The target is an AsnC family transcriptional regulator from Maricaulaceae.

Target sequence: MRQFYIFIKCELGKTYDVASALVDTLEETRQVHSVSGAFDLLAQFAVDSEADIGRFVNLKVQTISGVKDTQTIICFNAFTRDRGLGD

Starting minibinder sequence: SPVLRMLMKIVDEIENLAKEVVRNSSFADKVKDFAEEAKSILESYEGVVGVTVSYGEIIFAALFKVEGVNYMILLIVDEKGEVSISLSEYEVLN

A model of the two together, with the target as the first chain:
Amino acid sequence: MRQFYIFIKCELGKTYDVASALVDTLEETRQVHSVSGAFDLLAQFAVDSEADIGRFVNLKVQTISGVKDTQTIICFNAFTRDRGLGD
Amino acid sequence: SPVLRMLMKIVDEIENLAKEVVRNSSFADKVKDFAEEAKSILESYEGVVGVTVSYGEIIFAALFKVEGVNYMILLIVDEKGEVSISLSEYEVLN
């Protein structure tokens, strides 16, 4: 399984509907949180390691009514408390 | 590495701020203050800051760039007040 994040900008008044759709209709959804700032939601997904993330986002997330924009975030080279400088 | 030291200093500052918010009993009132203080720490870097409060959980996500490299800080404060924080490099997939 590959995990990644999407920041989602929603149309005004649609944030709850989008969050509900992410949780209720997509098995890939792991977490959905409301955020403030440039985006309205932060969502975490897990997909099969061979899945096309870009295709998943285009077909399954961007098509949800009320989604205005998305930014897909792929993380790598993680630092944890156990690997922090000076530990 | 000077970059790693600076990044860990930023991580430590954000973690300490989160712990101070947790110690103060007015959780909801402090989330807005936390978000504004966190943004001020990162204003010298290119970035996006997102903060959420979700039923006793705080999620703080900051995207920023240092010397051409993209970083993400993700901080989670669980409902019991346990703080975890991670730093990673990231890429945007379009």

All structures and binding outcomes described here are computed, not measured.

Given R5A/L87Y/E89F, the model expects greatly diminished binding, so the starting sequence remains the working design. Binder Phe89 keeps its backbone hydrogen bond with target Phe76 but loses the packing there and glutamate's hydrogen bond to target Asn77, which a phenyl ring cannot make. Binder Tyr87 meets target Phe79 as leucine does, and position 5 lacks a stable contact, making Phe89 a plausible but unproven cause.

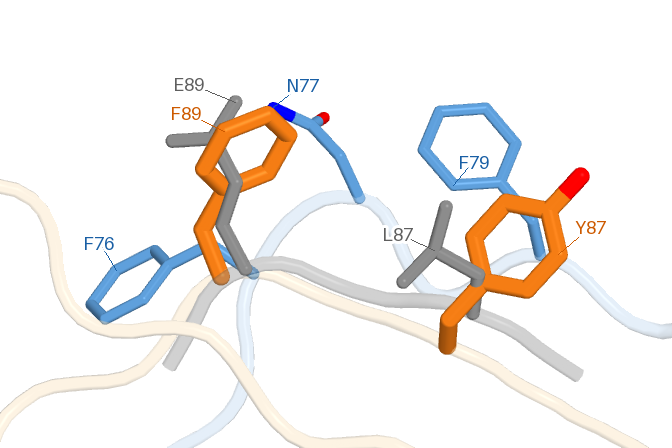
E89F and L87Y beside target Phe76, Asn77 and Phe79, with old side chains gray, new ones orange and target residues blue. Here and below, any dashes link polar atoms that lie close in one sampled model; only those that persist from model to model count as bonds in the text.

Grafting E15D/L87V/Y90L onto the working design greatly loosens its predicted grip. The original residues form a salt bridge with target Arg81 and pack against target Phe79, Ile73 and Cys75. Each replacement is smaller and may fall short of its partners, but the variant cannot be placed reliably.

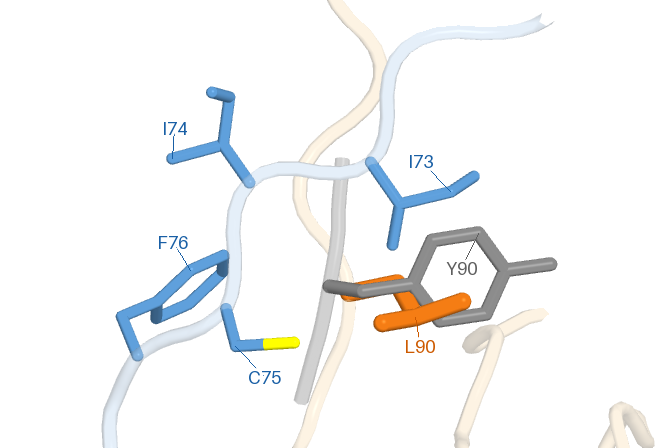
Y90L, overlaid on the earlier pose, near target Ile73, Ile74, Cys75 and Phe76.

If L4R/S40A/S88T is introduced, the predicted result is severely impaired binding. Binder Arg4 keeps target Phe79 and trades packing against target Leu85 for a hydrogen bond to the target's Arg83 backbone. Binder Thr88 still meets target Ala78, and position 40 remains unengaged. Packing against target Val35 and Tyr5 is lost elsewhere, though no single replacement can be blamed.

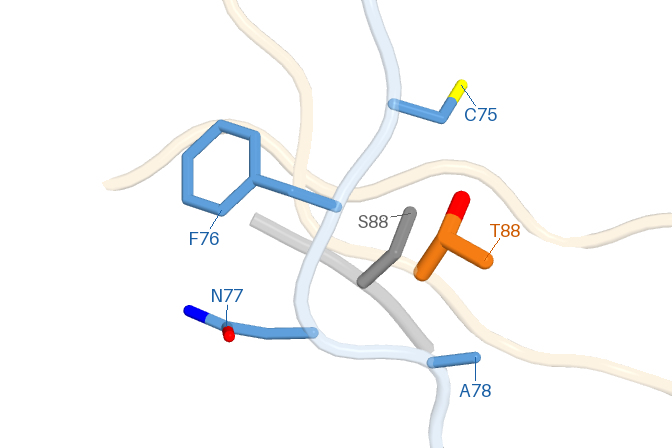
S88T beside target Cys75, Phe76, Asn77 and Ala78.

V48H weakens predicted affinity for the target. Neither residue at this binder loop position makes a lasting contact. Binder Thr52 leaves target Val35 while binder Leu93 gains target Ile74, an exchange that does not clearly explain the decline.

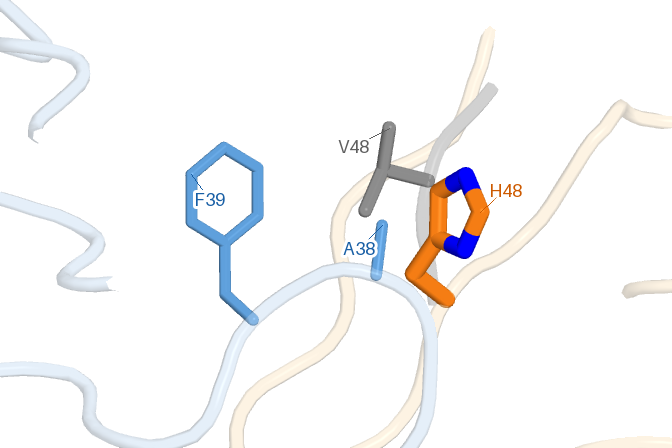
V48H with target Ala38 and Phe39.

Modelled binding after M8Q/S86G/L87V is much weaker. In the working design, binder Met8 rests on target Leu85, while binder Leu87 holds target Phe79 and its neighbour Ser86 grazes it. No dependable arrangement emerges for the variant; a polar glutamine and a flexible glycine within a strand could both unsettle this region.

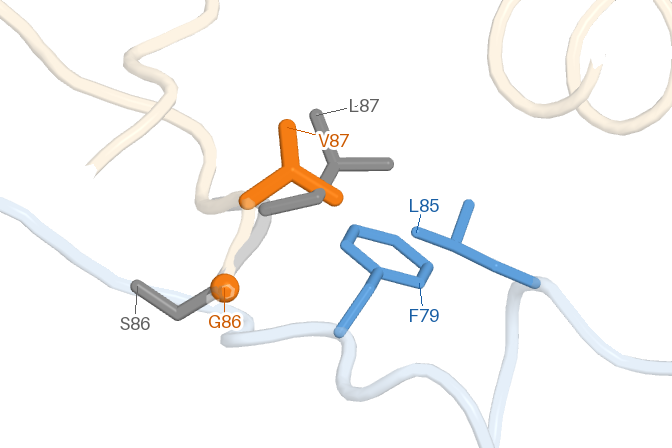
L87V and S86G with target Phe79 and Leu85.

Against the working design, L4V/L63A/E91V is predicted to bind more weakly. The smaller binder residues Val4 and Ala63 give up target Phe79, Leu85 and Ile73, whereas Val91 preserves the backbone bond to target Ile74 and the packing against target Phe76. The binder shifts, perhaps because of the lost hydrophobic bulk.

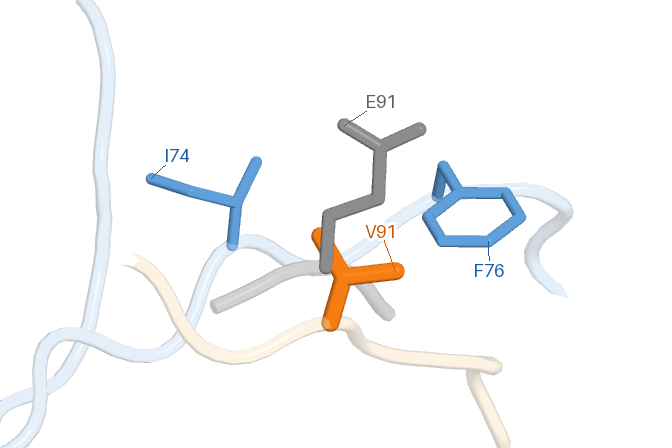
E91V beside target Ile74 and Phe76.

Given E57P, the model expects essentially unaltered binding. Proline in this binder loop settles against target His33, which glutamate only brushes, and binder Val53 gains a backbone hydrogen bond with target Ser36. The added contacts bring no clear benefit, and the replacement is not kept.

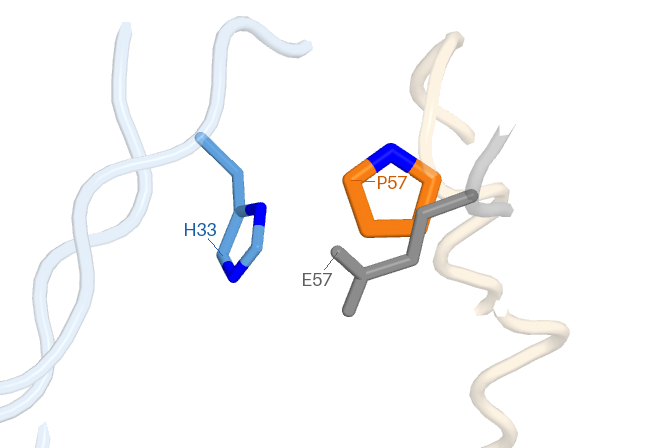
E57P beside target His33.

Grafting E15Q/L74G/L87M onto the working design sharply loosens its computed grip. The replacements remove the charge paired with target Arg81 and the side chain covering target Tyr5, and alter the one against target Phe79. Glycine may also destabilize the binder's sheet, but the variant's placement is too uncertain to reveal its contacts.

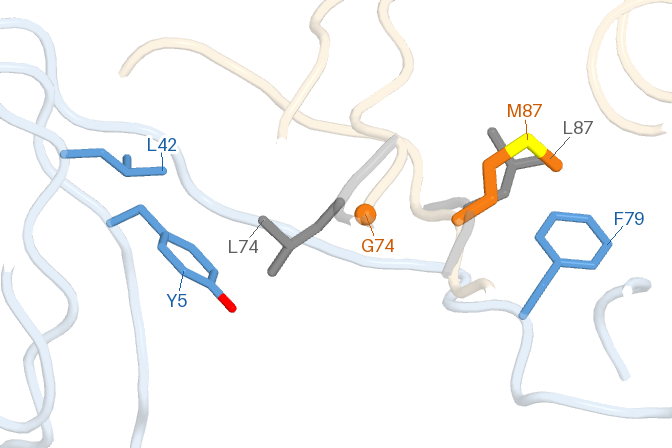
L87M and L74G with target Tyr5, Leu42 and Phe79.

If E15H is introduced, the prediction is a large improvement in binding, and this variant becomes the working design. Binder position 15 loses its salt bridge with target Arg81 and finds no stable substitute. Elsewhere, binder Tyr55 gains packing and a backbone hydrogen bond with target Ser36, and binder Ser54 takes over target Val35 from binder Thr52. The benefit may therefore be indirect, through better seating of the binder's first strand.

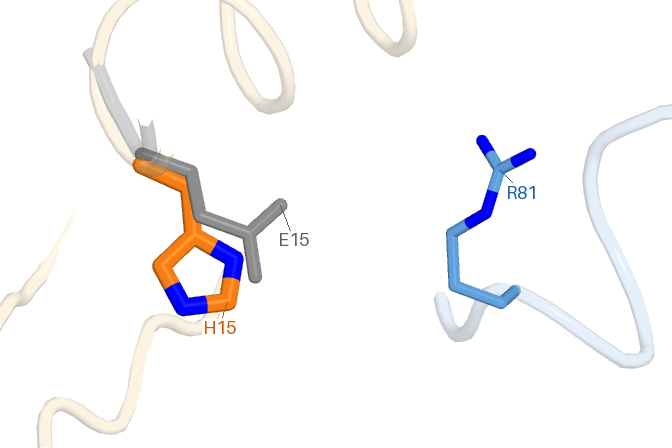
E15H with target Arg81.

S54V greatly weakens predicted affinity relative to this new working design. Binder Ser54 lies against target Val35, but valine, although more hydrophobic, finds no regular partner here. The binder moves, separating its Tyr55 from target Ser36 and its Leu4 from target Phe79, which may account for the loss.

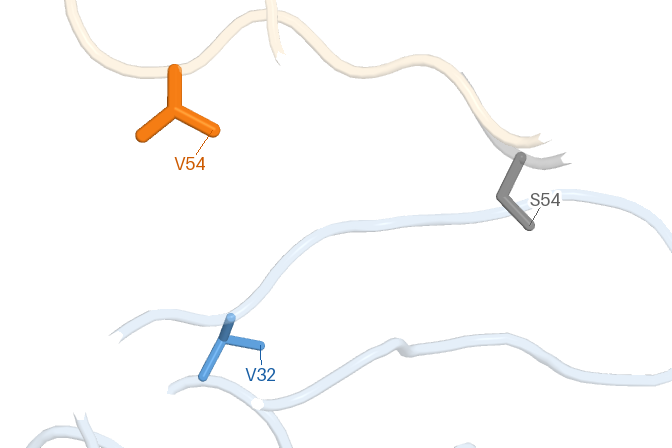
S54V with target Val32, the old binder overlaid on the new pose.

Computed binding after H15E/D29E/M72F is much weaker. Binder Glu15 recovers the salt bridge with target Arg81, and position 29 stays unengaged. Binder Phe72 keeps target Tyr5 and exchanges target Ile73 for Phe7 and Cys75. The first strand loses packing against target Val35 and Ser36, consistent with undoing E15H, although the reversal is not isolated.

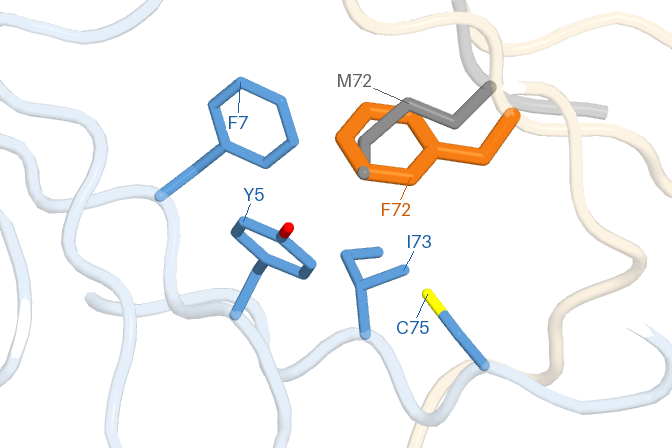
M72F among target Tyr5, Phe7, Ile73 and Cys75.

Compared with the working design, L74H is predicted to be weaker. Histidine still touches target Tyr5, and new contacts form with target Arg81, but binder Leu4 and Leu87 stop packing against target Phe79, and binder Met72 leaves target Ile73. A polar ring may suit this hydrophobic face of the sheet less well than leucine.

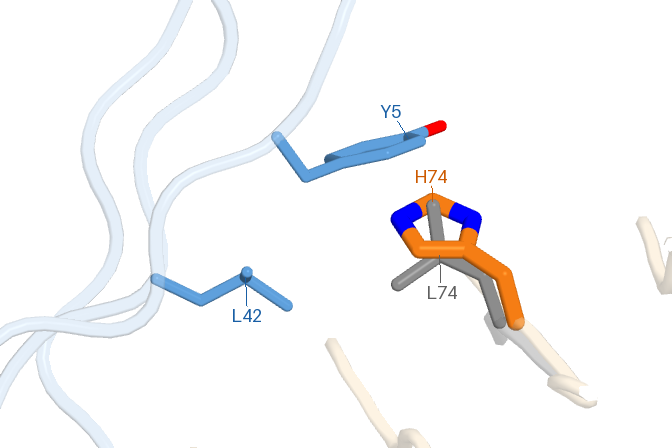
L74H beside target Tyr5 and Leu42.

Given L4R/S54V/I76M, the model expects improved binding, and all three replacements join E15H in the working design. Where serine meets only target Val35, binder Val54 now nestles among target Phe7, Val35 and Phe39, a nonpolar patch suited to its methyl groups. Binder Arg4 retains target Phe79, and binder Met76 merely skims target Gln31 and His33. Since S54V alone lowers predicted affinity, the valine's fit appears to depend on one or both companions.

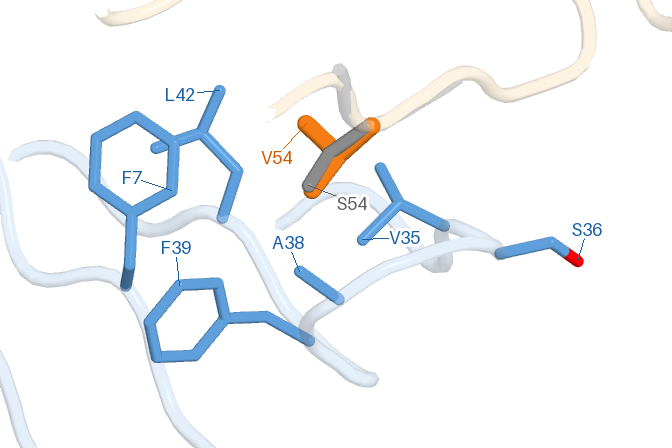
S54V with target Phe7, Val35, Ser36, Ala38, Phe39 and Leu42.

Grafting S88V/E89V/L93E onto this working design greatly loosens its modelled grip. The backbone bonds survive and binder Val88 still meets target Cys75, but binder Val89 loses its side-chain contacts with target Phe76 and Asn77. Binder Glu93 trades target Ile53 for Gly54 and brings a charge beside target Ile74. Either of the latter two replacements could be costly.

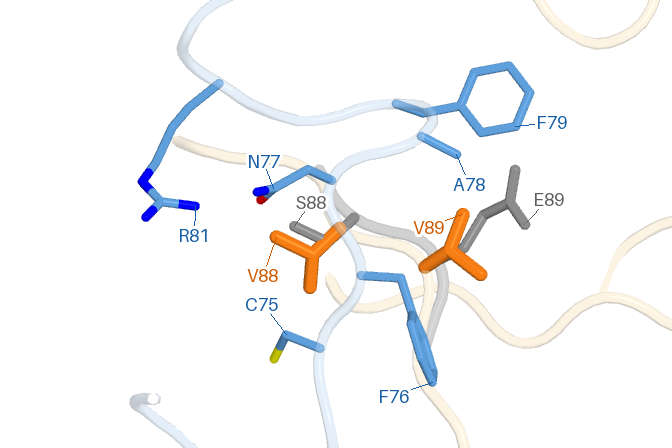
E89V and S88V with target Cys75, Phe76, Asn77, Ala78, Phe79 and Arg81.

If T52I is introduced, binding is expected to suffer severely. Binder Thr52 only grazes target Ala38, and isoleucine only grazes target Ser36. However, binder Tyr55 loses its backbone bond to that serine, binder Val54 leaves target Phe7, and binder Arg4 leaves target Phe79. The larger side chain may disturb how the first strand sits.

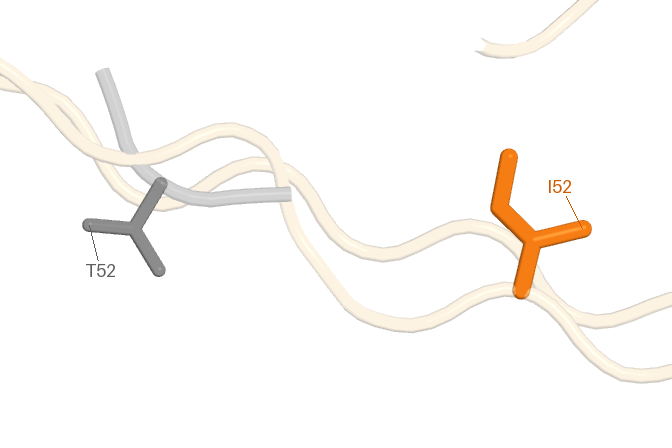
T52I, with the old binder overlaid on the new pose.

V53E/V54I/L87G greatly weakens predicted affinity. The binder shifts, and neither its Glu53 nor its Ile54 holds the target, so the contacts of position 54 with target Phe7, Val35 and Phe39 disappear, along with binder Tyr55's pairing to target Ser36. Binder Gly87 keeps its backbone bond with target Phe79 but has no side chain to lay against the ring.

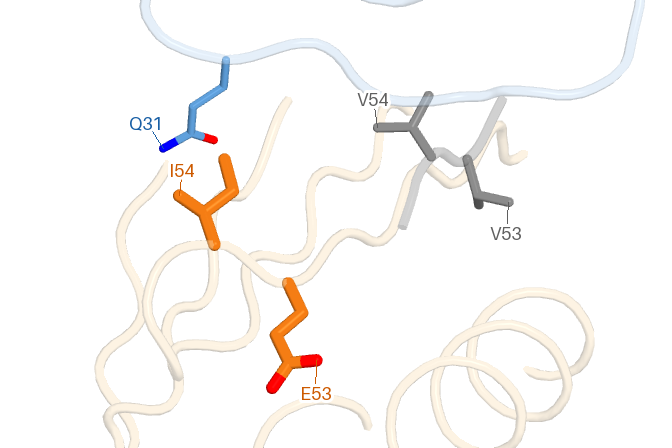
V54I and V53E with target Gln31, the old binder overlaid on the new pose.

Predicted binding after V11K/I58R/Y90F is about the same, and the variant is not adopted. Binder Lys11 gains a hydrogen bond to the backbone of target Phe79, while binder Arg58 loses isoleucine's contact with target His33, changes that may offset each other. Binder Phe90 covers target Ile73 and Cys75 as tyrosine does, suggesting that this packing needs no hydroxyl.

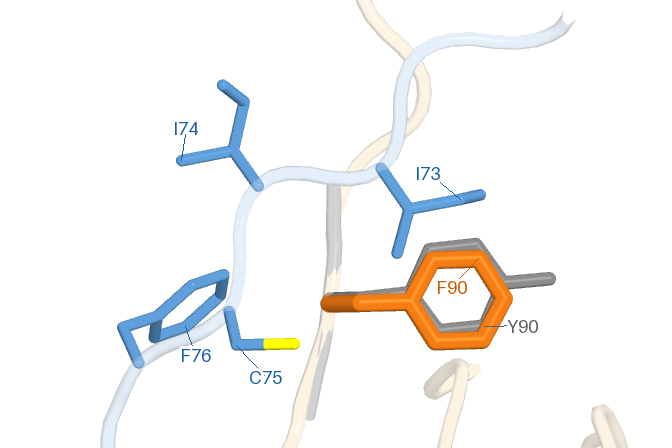
Y90F beside target Ile73, Ile74, Cys75 and Phe76.

The best design overall carries L4R/E15H/S54V/I76M and is predicted to bind far better than the starting minibinder, with a confidently modelled interface.

Final sequence: SPVRRMLMKIVDEIHNLAKEVVRNSSFADKVKDFAEEAKSILESYEGVVGVTVVYGEIIFAALFKVEGVNYMILLMVDEKGEVSISLSEYEVLN

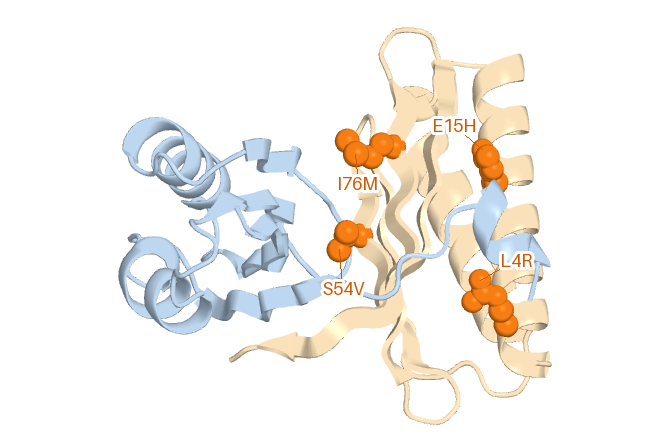
The final complex, with the target pale blue, the binder pale orange and the side chains of L4R/E15H/S54V/I76M as orange spheres.

The predictions favor a binder that pairs its backbone with two stretches of this target. Binder Leu87, Glu89, Glu91 and Leu93 bond to target Phe79, Phe76, Ile74 and Thr72, respectively, while binder Tyr55 pairs with target Ser36. Side chains appear to matter too, although the evidence comes largely from combined replacements. On the binder, the favored pattern is leucine at 87 and 93, an aromatic ring at 90, and a glutamate at 89 that can hydrogen bond to target Asn77.

The predictions also favor nonpolar cover for the target's sheet, with binder Ala61, Leu63, Met72 and Leu74 over target Tyr5 and Phe7, and binder Ile59 against target His33 and Leu42. In the binder's first helix, Arg4 and Met8 meet target Phe79, and Asp12 forms a salt bridge with target Arg81. Histidine is preferred to glutamate at binder position 15, and in the final model it packs against and hydrogen bonds to that same arginine. Binder Val54 suits the patch around target Val35, but is favored only in the company of L4R/I76M.

The changes to avoid, by these predictions, are isoleucine at binder position 52, histidine at 48 or 74, and combinations that shrink the interface leucines, put glycine in the strands or pull the first strand away from target Ser36.